Q: What is the target, and where does the binder sit?

A: It is a bacterial response regulatory domain-containing protein. The site spans helices, a short strand and a loop, mixing hydrophobic and charged side chains.

Q: The target sequence is MDKKQKTVMIVEDDLILNLLYESYLEKLGYGAEGELVYGKTAIEIAKRIKPDLILMDISLEGEMDGIDAMLEIRKFSDVPVIYITGNSDPYHVERAKETNYLDYLVKPIEFDVLKESLVKNFEKL

The starting 70-residue minibinder is SRALIRVYKRQIRLTRKQIPKLKATLRYMENGGGGTRAAIELTKTLLAAAHRRLARSKRHLAIEQRIAAQ

Here is the predicted structure of the unmutated complex.
């Protein structure tokens, strides 16, 4: 039986990195929805497209960071999230725990790192 | 929603601006501008992804515009 293609929403405001992560996910067989968005609009897009997984950059432009956005998303969805970040700030790691994330990756994310995270954390769900 | 219309219009605009930059970079590297094979292949991958992003953003924009017109 064919496996339904899983859709991954990418919230990353760097266009080049966003395109890179999209290409990684397509190579792995996922449908990818890259978004150049602030955290607030990420919430609206998550409601609209109902992704199977979110790759969420913590450091988004504007008032709401990626963890804030996921806390809002958790009010209506248990969608799995993998965070991507420029650094492993303990403050952000503690806040992220409240969103029940699958993994926490430091950018720039290499293909093999993303693949291994998905196999270990997402595909075993 | 009108907020999502603005998001998708912005994504279309930025992606359209990036495509010619990626094409120029690719041409420069392919014409002896110092690009490694890996850098050339990465740029081709990004260009393909940008075209896919553009098409997808246009579809999403049309959907949101239809919703807003209801």
């Amino acid at each position: 039986m064919d496996k339904k293609q899983k859709t991954v929403m990418i919230v990353e405001d760097d266009l080049i990195l966003n395109l890179l992560y999209e290409s990684y996910l397509e190579k792995l067989g996922y449908g990818a929805e890259g978004e150049l968005v602030y955290g607030k609009t990420a919430i609206e897009i998550a409601k609209r497209i109902k992704p199977d997984l979110i790759l969420m950059d913590i450091s988004l432009e504007g008032e709401m960071d990626g963890i804030d956005a996921m806390l809002e998303i958790r009010k209506f969805s248990d969608v799995p999230v993998i965070y991507i970040t420029g650094n492993s700030d303990p403050y952000h790691v503690e806040r992220a725990k409240e969103t029940n994330y699958l993994d926490y990756l430091v950018k720039p994310i290499e293909f093999d790192v993303l693949k291994e995270s998905l196999v270990k954390n997402f595909e075993k769900l | 929603s009108r907020a999502l219309i603005r998001v998708y219009k912005r994504q279309i605009r930025l992606t359209r601006k990036q495509i010619p930059k990626l094409k120029a970079t690719l041409r420069y590297m392919e014409n002896g501008g110092g690009g490694t094979r890996a850098a050339i292949e990465l740029t081709k991958t990004l260009l393909a992804a940008a075209h896919r992003r553009l098409a997808r953003s246009k579809r999403h924009l049309a959907i949101e515009q239809r919703i807003a017109a209801q």

How are mutants judged?

A: Each is compared with the current lead, initially this starting design. Structures and outcomes alike are computed, not measured.

Q: What does p.Gln18Val + p.Arg52Tyr + p.Arg56Ala + p.Ile67Val do to the binder?

A: It is predicted to destabilize the complex. Tyr52 still touches target Glu26 but cannot form arginine's salt bridge, and Ala56 gives up bridges to target Glu22 and Glu33. Val18 also loses target Ile16. The lost charge pairing may contribute.

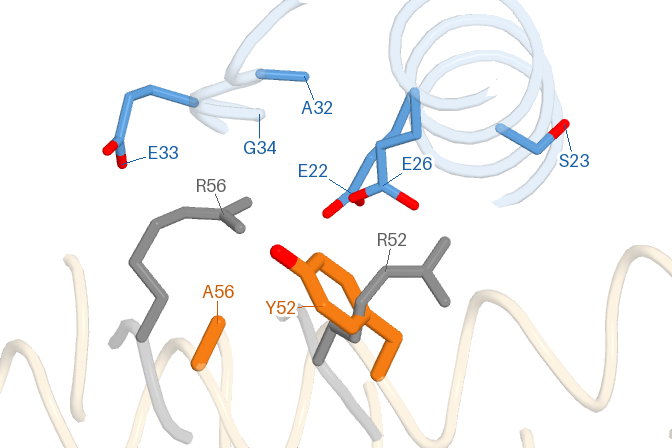
The p.Arg56Ala and p.Arg52Tyr swaps near target Glu22, Glu26 and Glu33, with old side chains gray, new ones orange and target residues blue. Here and below, any dashes link polar atoms that lie close in one sampled model; the description keeps to bonds found in a majority of the models.

Q: And p.Thr15Val?

A: This swap is predicted to stabilize the complex greatly and becomes the current lead. On the binder's first helix, threonine had no steady contact, whereas valine packs against target Leu15. Trading a hydroxyl for a methyl probably suits that hydrophobic neighbor.

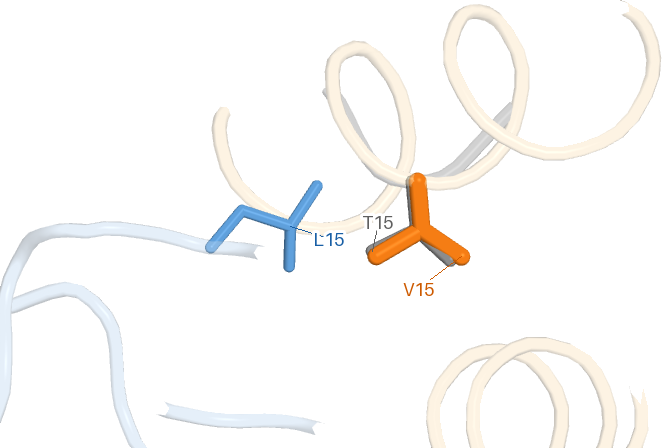
The p.Thr15Val swap beside target Leu15.

Q: What about p.Gln18Gly + p.Arg37Pro?

A: The pair is predicted to destabilize the complex. Gln18 rested on target Leu15 and Ile16; glycine only grazes Leu15. Binder Val15 loses its contact too, although binder Leu22 gains Ile16. Binder position 37 makes no steady contact either way, so any effect of proline is probably indirect.

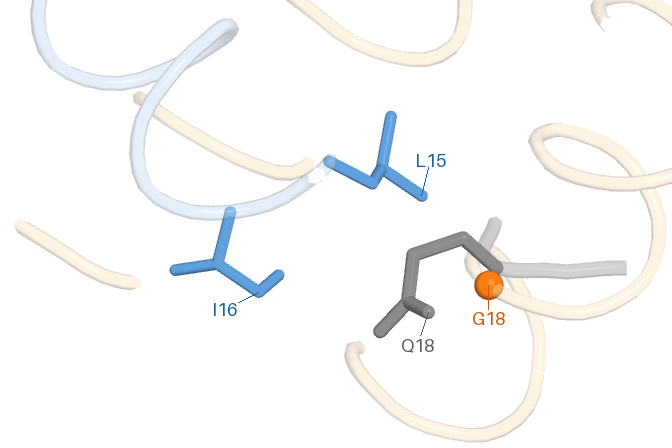
The p.Gln18Gly swap near target Leu15 and Ile16.

Q: How does p.Ser1Glu + p.Leu4Ala + p.Val7Arg + p.Arg53Lys fare?

A: Strong destabilization is predicted. Ala4 loses leucine's packing against target Ile45 and Arg48, while Arg7 leaves target Thr41 for Ile45 and a salt bridge with Glu44. Lys53 keeps most of arginine's contacts, so the loss of hydrophobic packing near the binder's N-terminus is a plausible cause.

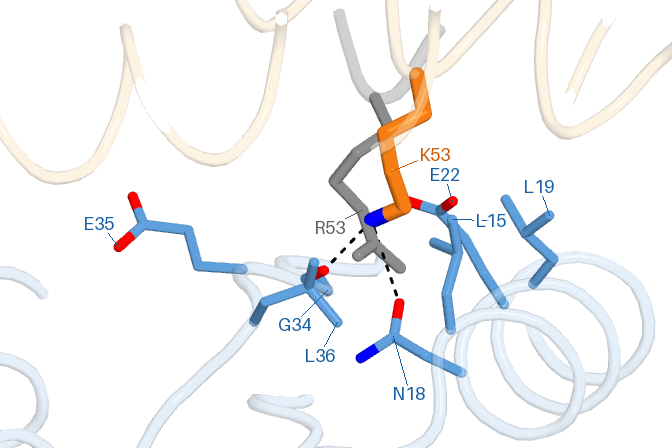
The p.Arg53Lys swap among target Asn18, Leu19, Glu22 and Gly34.

Q: What happens with p.Val15Leu + p.Gln18Pro + p.Leu22Phe + p.Arg53Met?

A: Together they are predicted to stabilize the complex, and all carry forward. Phe22 covers target Ile16 and Leu19, where leucine only brushed Ile16. Met53, on the second helix, trades arginine's polar bonds for packing against target Leu15, Asn18, Leu19 and Gly34. Binder Leu15 and Pro18 both touch target Leu15. Better hydrophobic coverage may explain the gain, but no swap is isolated.

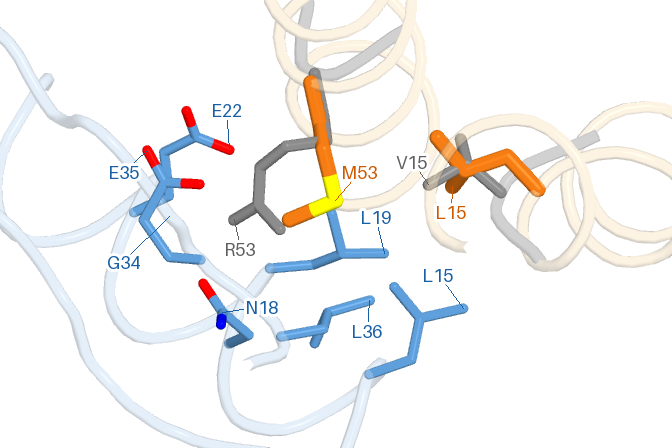
The p.Arg53Met and p.Val15Leu swaps near target Leu15, Asn18, Leu19 and Gly34.

Q: And p.Leu4Phe + p.Phe22Trp + p.Ala49Glu + p.Ile67Leu?

A: This mutant is predicted to destabilize the complex severely. The larger rings at binder positions 4 and 22 keep the existing partners. Glu49, however, puts a negative charge near target Glu22 and Glu26, suggesting repulsion or crowding, and neighboring binder Ala50 loses target Leu19.

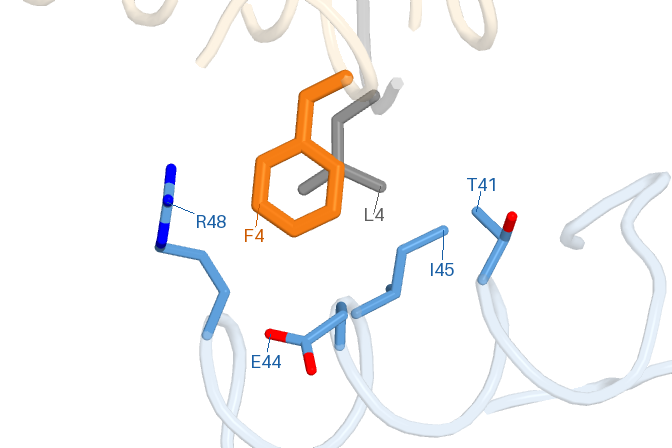
The p.Leu4Phe swap beside target Glu44, Ile45 and Arg48.

Q: What about p.Met53Thr alone?

A: Predicted stability is essentially unchanged, so methionine stays. The shorter threonine only skims target Leu19, Glu22 and Gly34, but binder Leu14 gains target Leu36 and binder Arg52 bridges to target Glu26. These gains may offset the lost packing.

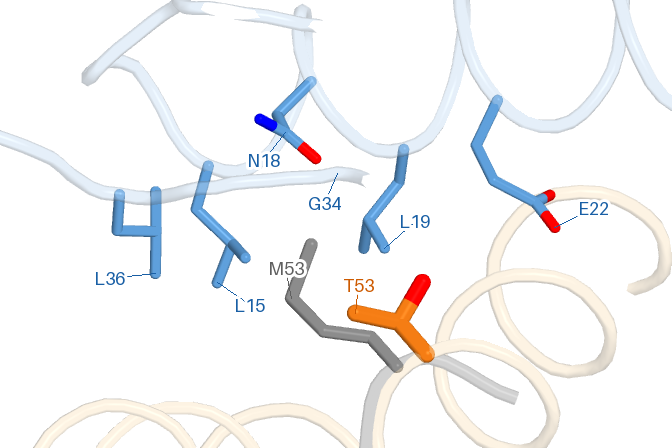
The p.Met53Thr swap near target Leu19, Glu22 and Gly34.

Q: How does p.Leu46Gln + p.Arg52Met compare?

A: It is predicted to destabilize the complex markedly. Leu46 packed against target Leu19; polar glutamine loses that and scarcely reaches Ile16 and Leu20, a likely poor match for this hydrophobic patch. Met52 still touches target Glu26 but offers no complementary charge.

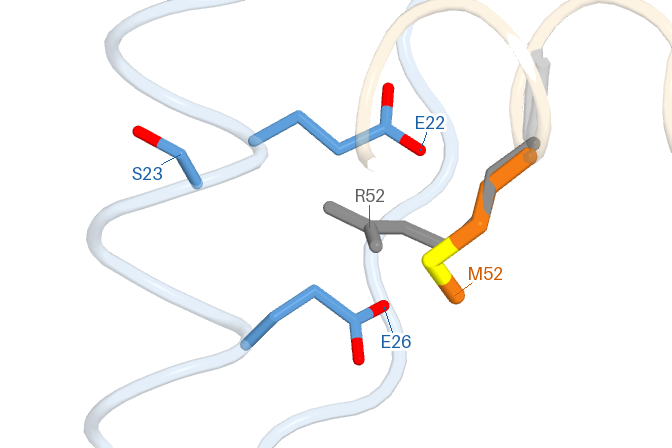
The p.Arg52Met swap near target Glu22, Ser23 and Glu26.

Q: And p.Pro18Gly + p.Arg56Met?

A: Stabilization is predicted, making this the current lead. Met56 gives up arginine's salt bridges and backbone hydrogen bonds, and lies against target Glu33 and Gly34. Binder Gly18, Leu15 and Met53 all lose target Leu15, but binder Tyr8 and Gln11 gain hydrogen bonds to target Glu35 and the Gly34 backbone, respectively. The binder may sit better along the strand. Glycine appeared earlier in a less favorable mutant, so context probably matters.

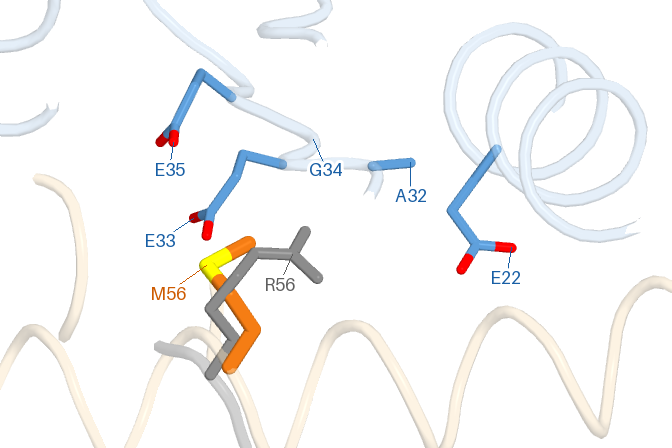
The p.Arg56Met swap near target Glu22, Glu33 and Gly34.

Q: What comes of p.Ser1Thr + p.Arg10His + p.Phe22Met + p.Ala49Ile?

A: The prediction is heavy destabilization. His10 loses arginine's hydrogen bond to the target Leu36 backbone, and the newly gained bonds from binder Tyr8 and Gln11 disappear. Met22 keeps phenylalanine's partners. Bulkier Ile49 reaches beyond target Leu19 to Glu22 and Ser23, possibly shifting the binder.

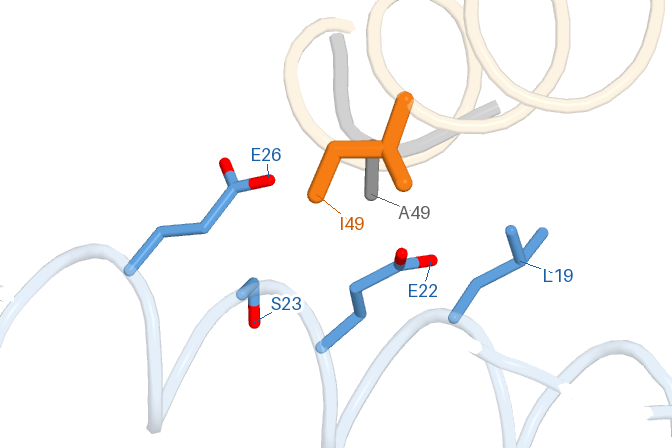
The p.Ala49Ile swap beside target Leu19, Glu22 and Ser23.

Q: What about p.Val7Arg + p.Gln11Met + p.Arg52Asn + p.Met56Leu?

A: This set is predicted to destabilize the complex greatly, with no reliable placement of the binder. New contacts are therefore unknown. In the current lead, Val7 packs against target Val37 and Thr41, Gln11 bonds to the target backbone, and Arg52 pairs with target Glu22 and Glu26. Disturbing these together may be too much.

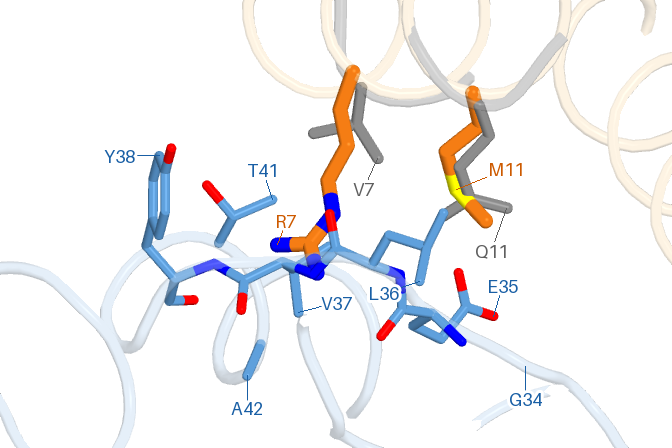
The p.Gln11Met and p.Val7Arg swaps, laid onto the earlier design's pose, near target Gly34, Leu36, Val37 and Thr41.

Q: And p.Ser1Thr by itself?

A: It is predicted to destabilize the complex. Both residues merely graze target Arg48 from the binder's tip, so the contacts do not explain this.

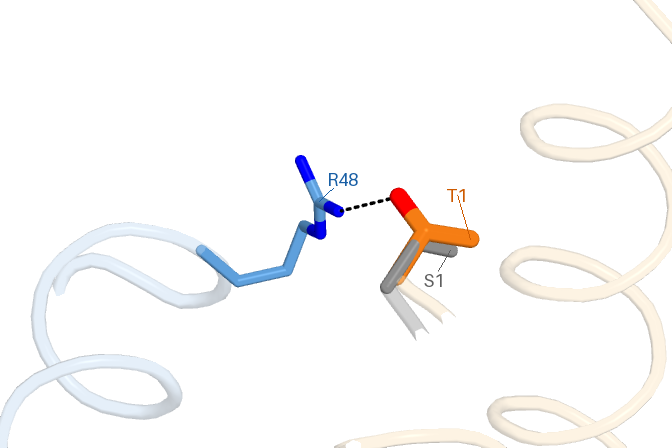
The p.Ser1Thr swap near target Arg48.

Q: How does p.Gln11Met + p.Tyr28Arg + p.Met56Arg + p.His60Lys do?

A: Little changes in predicted stability, and the current lead stays. Met11 trades backbone hydrogen bonds for packing against target Glu35 and Leu36. Arg56 bridges to target Glu22, and Lys60 replaces a hydrogen bond to target Glu33 with bridges to Glu33 and Glu35. Binder Arg52 loses its own bridges, so gains and losses may cancel. Binder position 28 has no steady contact.

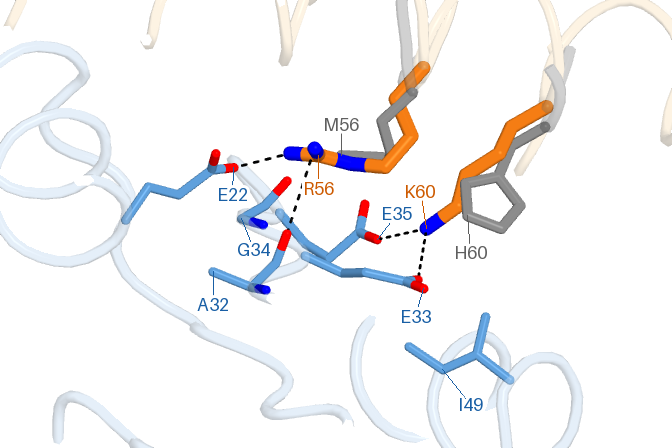
The p.Met56Arg and p.His60Lys swaps near target Glu22, Glu33 and Glu35.

Q: What about p.Val7Pro + p.Tyr8His + p.Arg10Gln + p.Phe22Trp?

A: Pronounced destabilization is predicted, and the binding geometry is uncertain. Proline may distort the binder's first helix where valine met target Val37 and Thr41. The shorter His8 and Gln10 may fail to reach target Glu35 and Leu36.

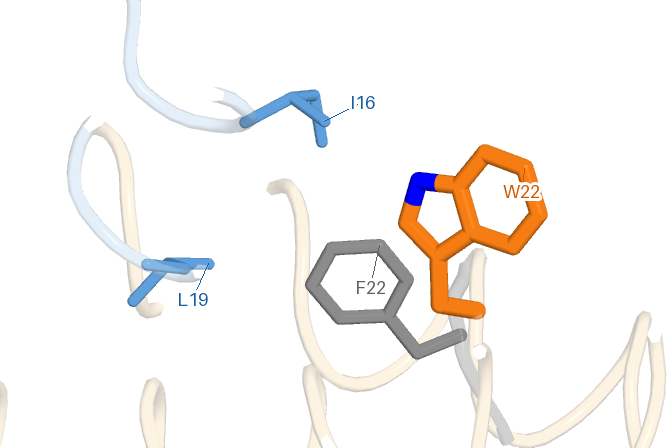
The p.Phe22Trp swap, laid onto the earlier design's pose, near target Ile16 and Leu19.

Q: And p.Arg10Tyr + p.Leu14Glu + p.Leu46Ile + p.Ala49Asn?

A: These are predicted to destabilize the complex substantially. Tyr10 and Glu14 touch target Leu36, but arginine's backbone hydrogen bond is gone. Ile46 loses target Leu20, and Asn49 leaves target Leu19 for Glu22 and Ser23. Both binder helices appear to fit less well.

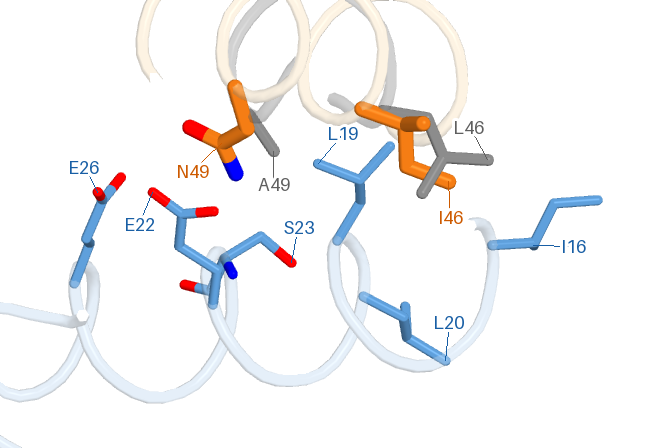
The p.Ala49Asn and p.Leu46Ile swaps near target Leu19, Leu20, Glu22 and Ser23.

Q: What does p.Val7Tyr + p.Phe22Leu + p.Ala49Gln + p.Ile67Tyr give?

A: A large predicted destabilization, with no trustworthy arrangement of the complex. Tyr7 and Gln49 may crowd spots that held small side chains, and Leu22 may cover target Ile16 and Leu19 less fully than phenylalanine.

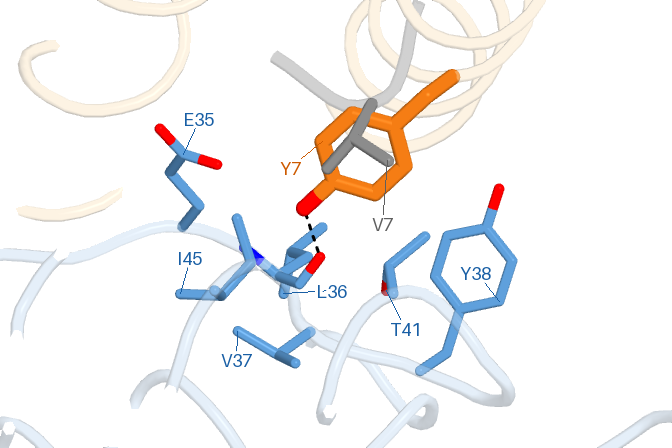
The p.Val7Tyr swap, laid onto the earlier design's pose, near target Val37 and Thr41.

Q: Which design comes out best?

A: The one carrying p.Thr15Leu + p.Gln18Gly + p.Leu22Phe + p.Arg53Met + p.Arg56Met. Its complex is confidently modelled and predicted to be far more stable than the starting one.

Its sequence is SRALIRVYKRQIRLLRKGIPKFKATLRYMENGGGGTRAAIELTKTLLAAAHRMLAMSKRHLAIEQRIAAQ

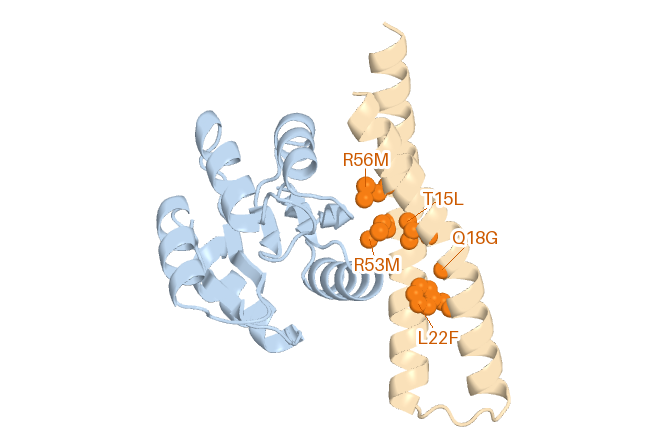
The final complex, with the target pale blue, the binder pale orange and side chains that differ from the start as orange spheres.

Q: What does this target want from a binder?

A: The predictions favor hydrophobic cover over target Ile16, Leu19 and Leu20, supplied by binder Phe22, Leu46, Ala49 and Ala50, with Leu4 and Val7 against target Ile45, Val37 and Thr41. They favor hydrogen bonding to target residues 33 to 36, from binder Tyr8, Arg10, Gln11 and His60, and salt bridges from binder Arg52 to target Glu22 and Glu26 and from binder Glu64 to target Arg48. Valine beats threonine at binder position 15, although the final leucine there has no steady contact. Methionine suits binder positions 53 and 56 without appearing essential.

The predictions discourage larger or acidic residues at binder position 49, polar ones at 46, and replacing Val7 or Arg10, though those swaps always come with others, so individual blame is uncertain.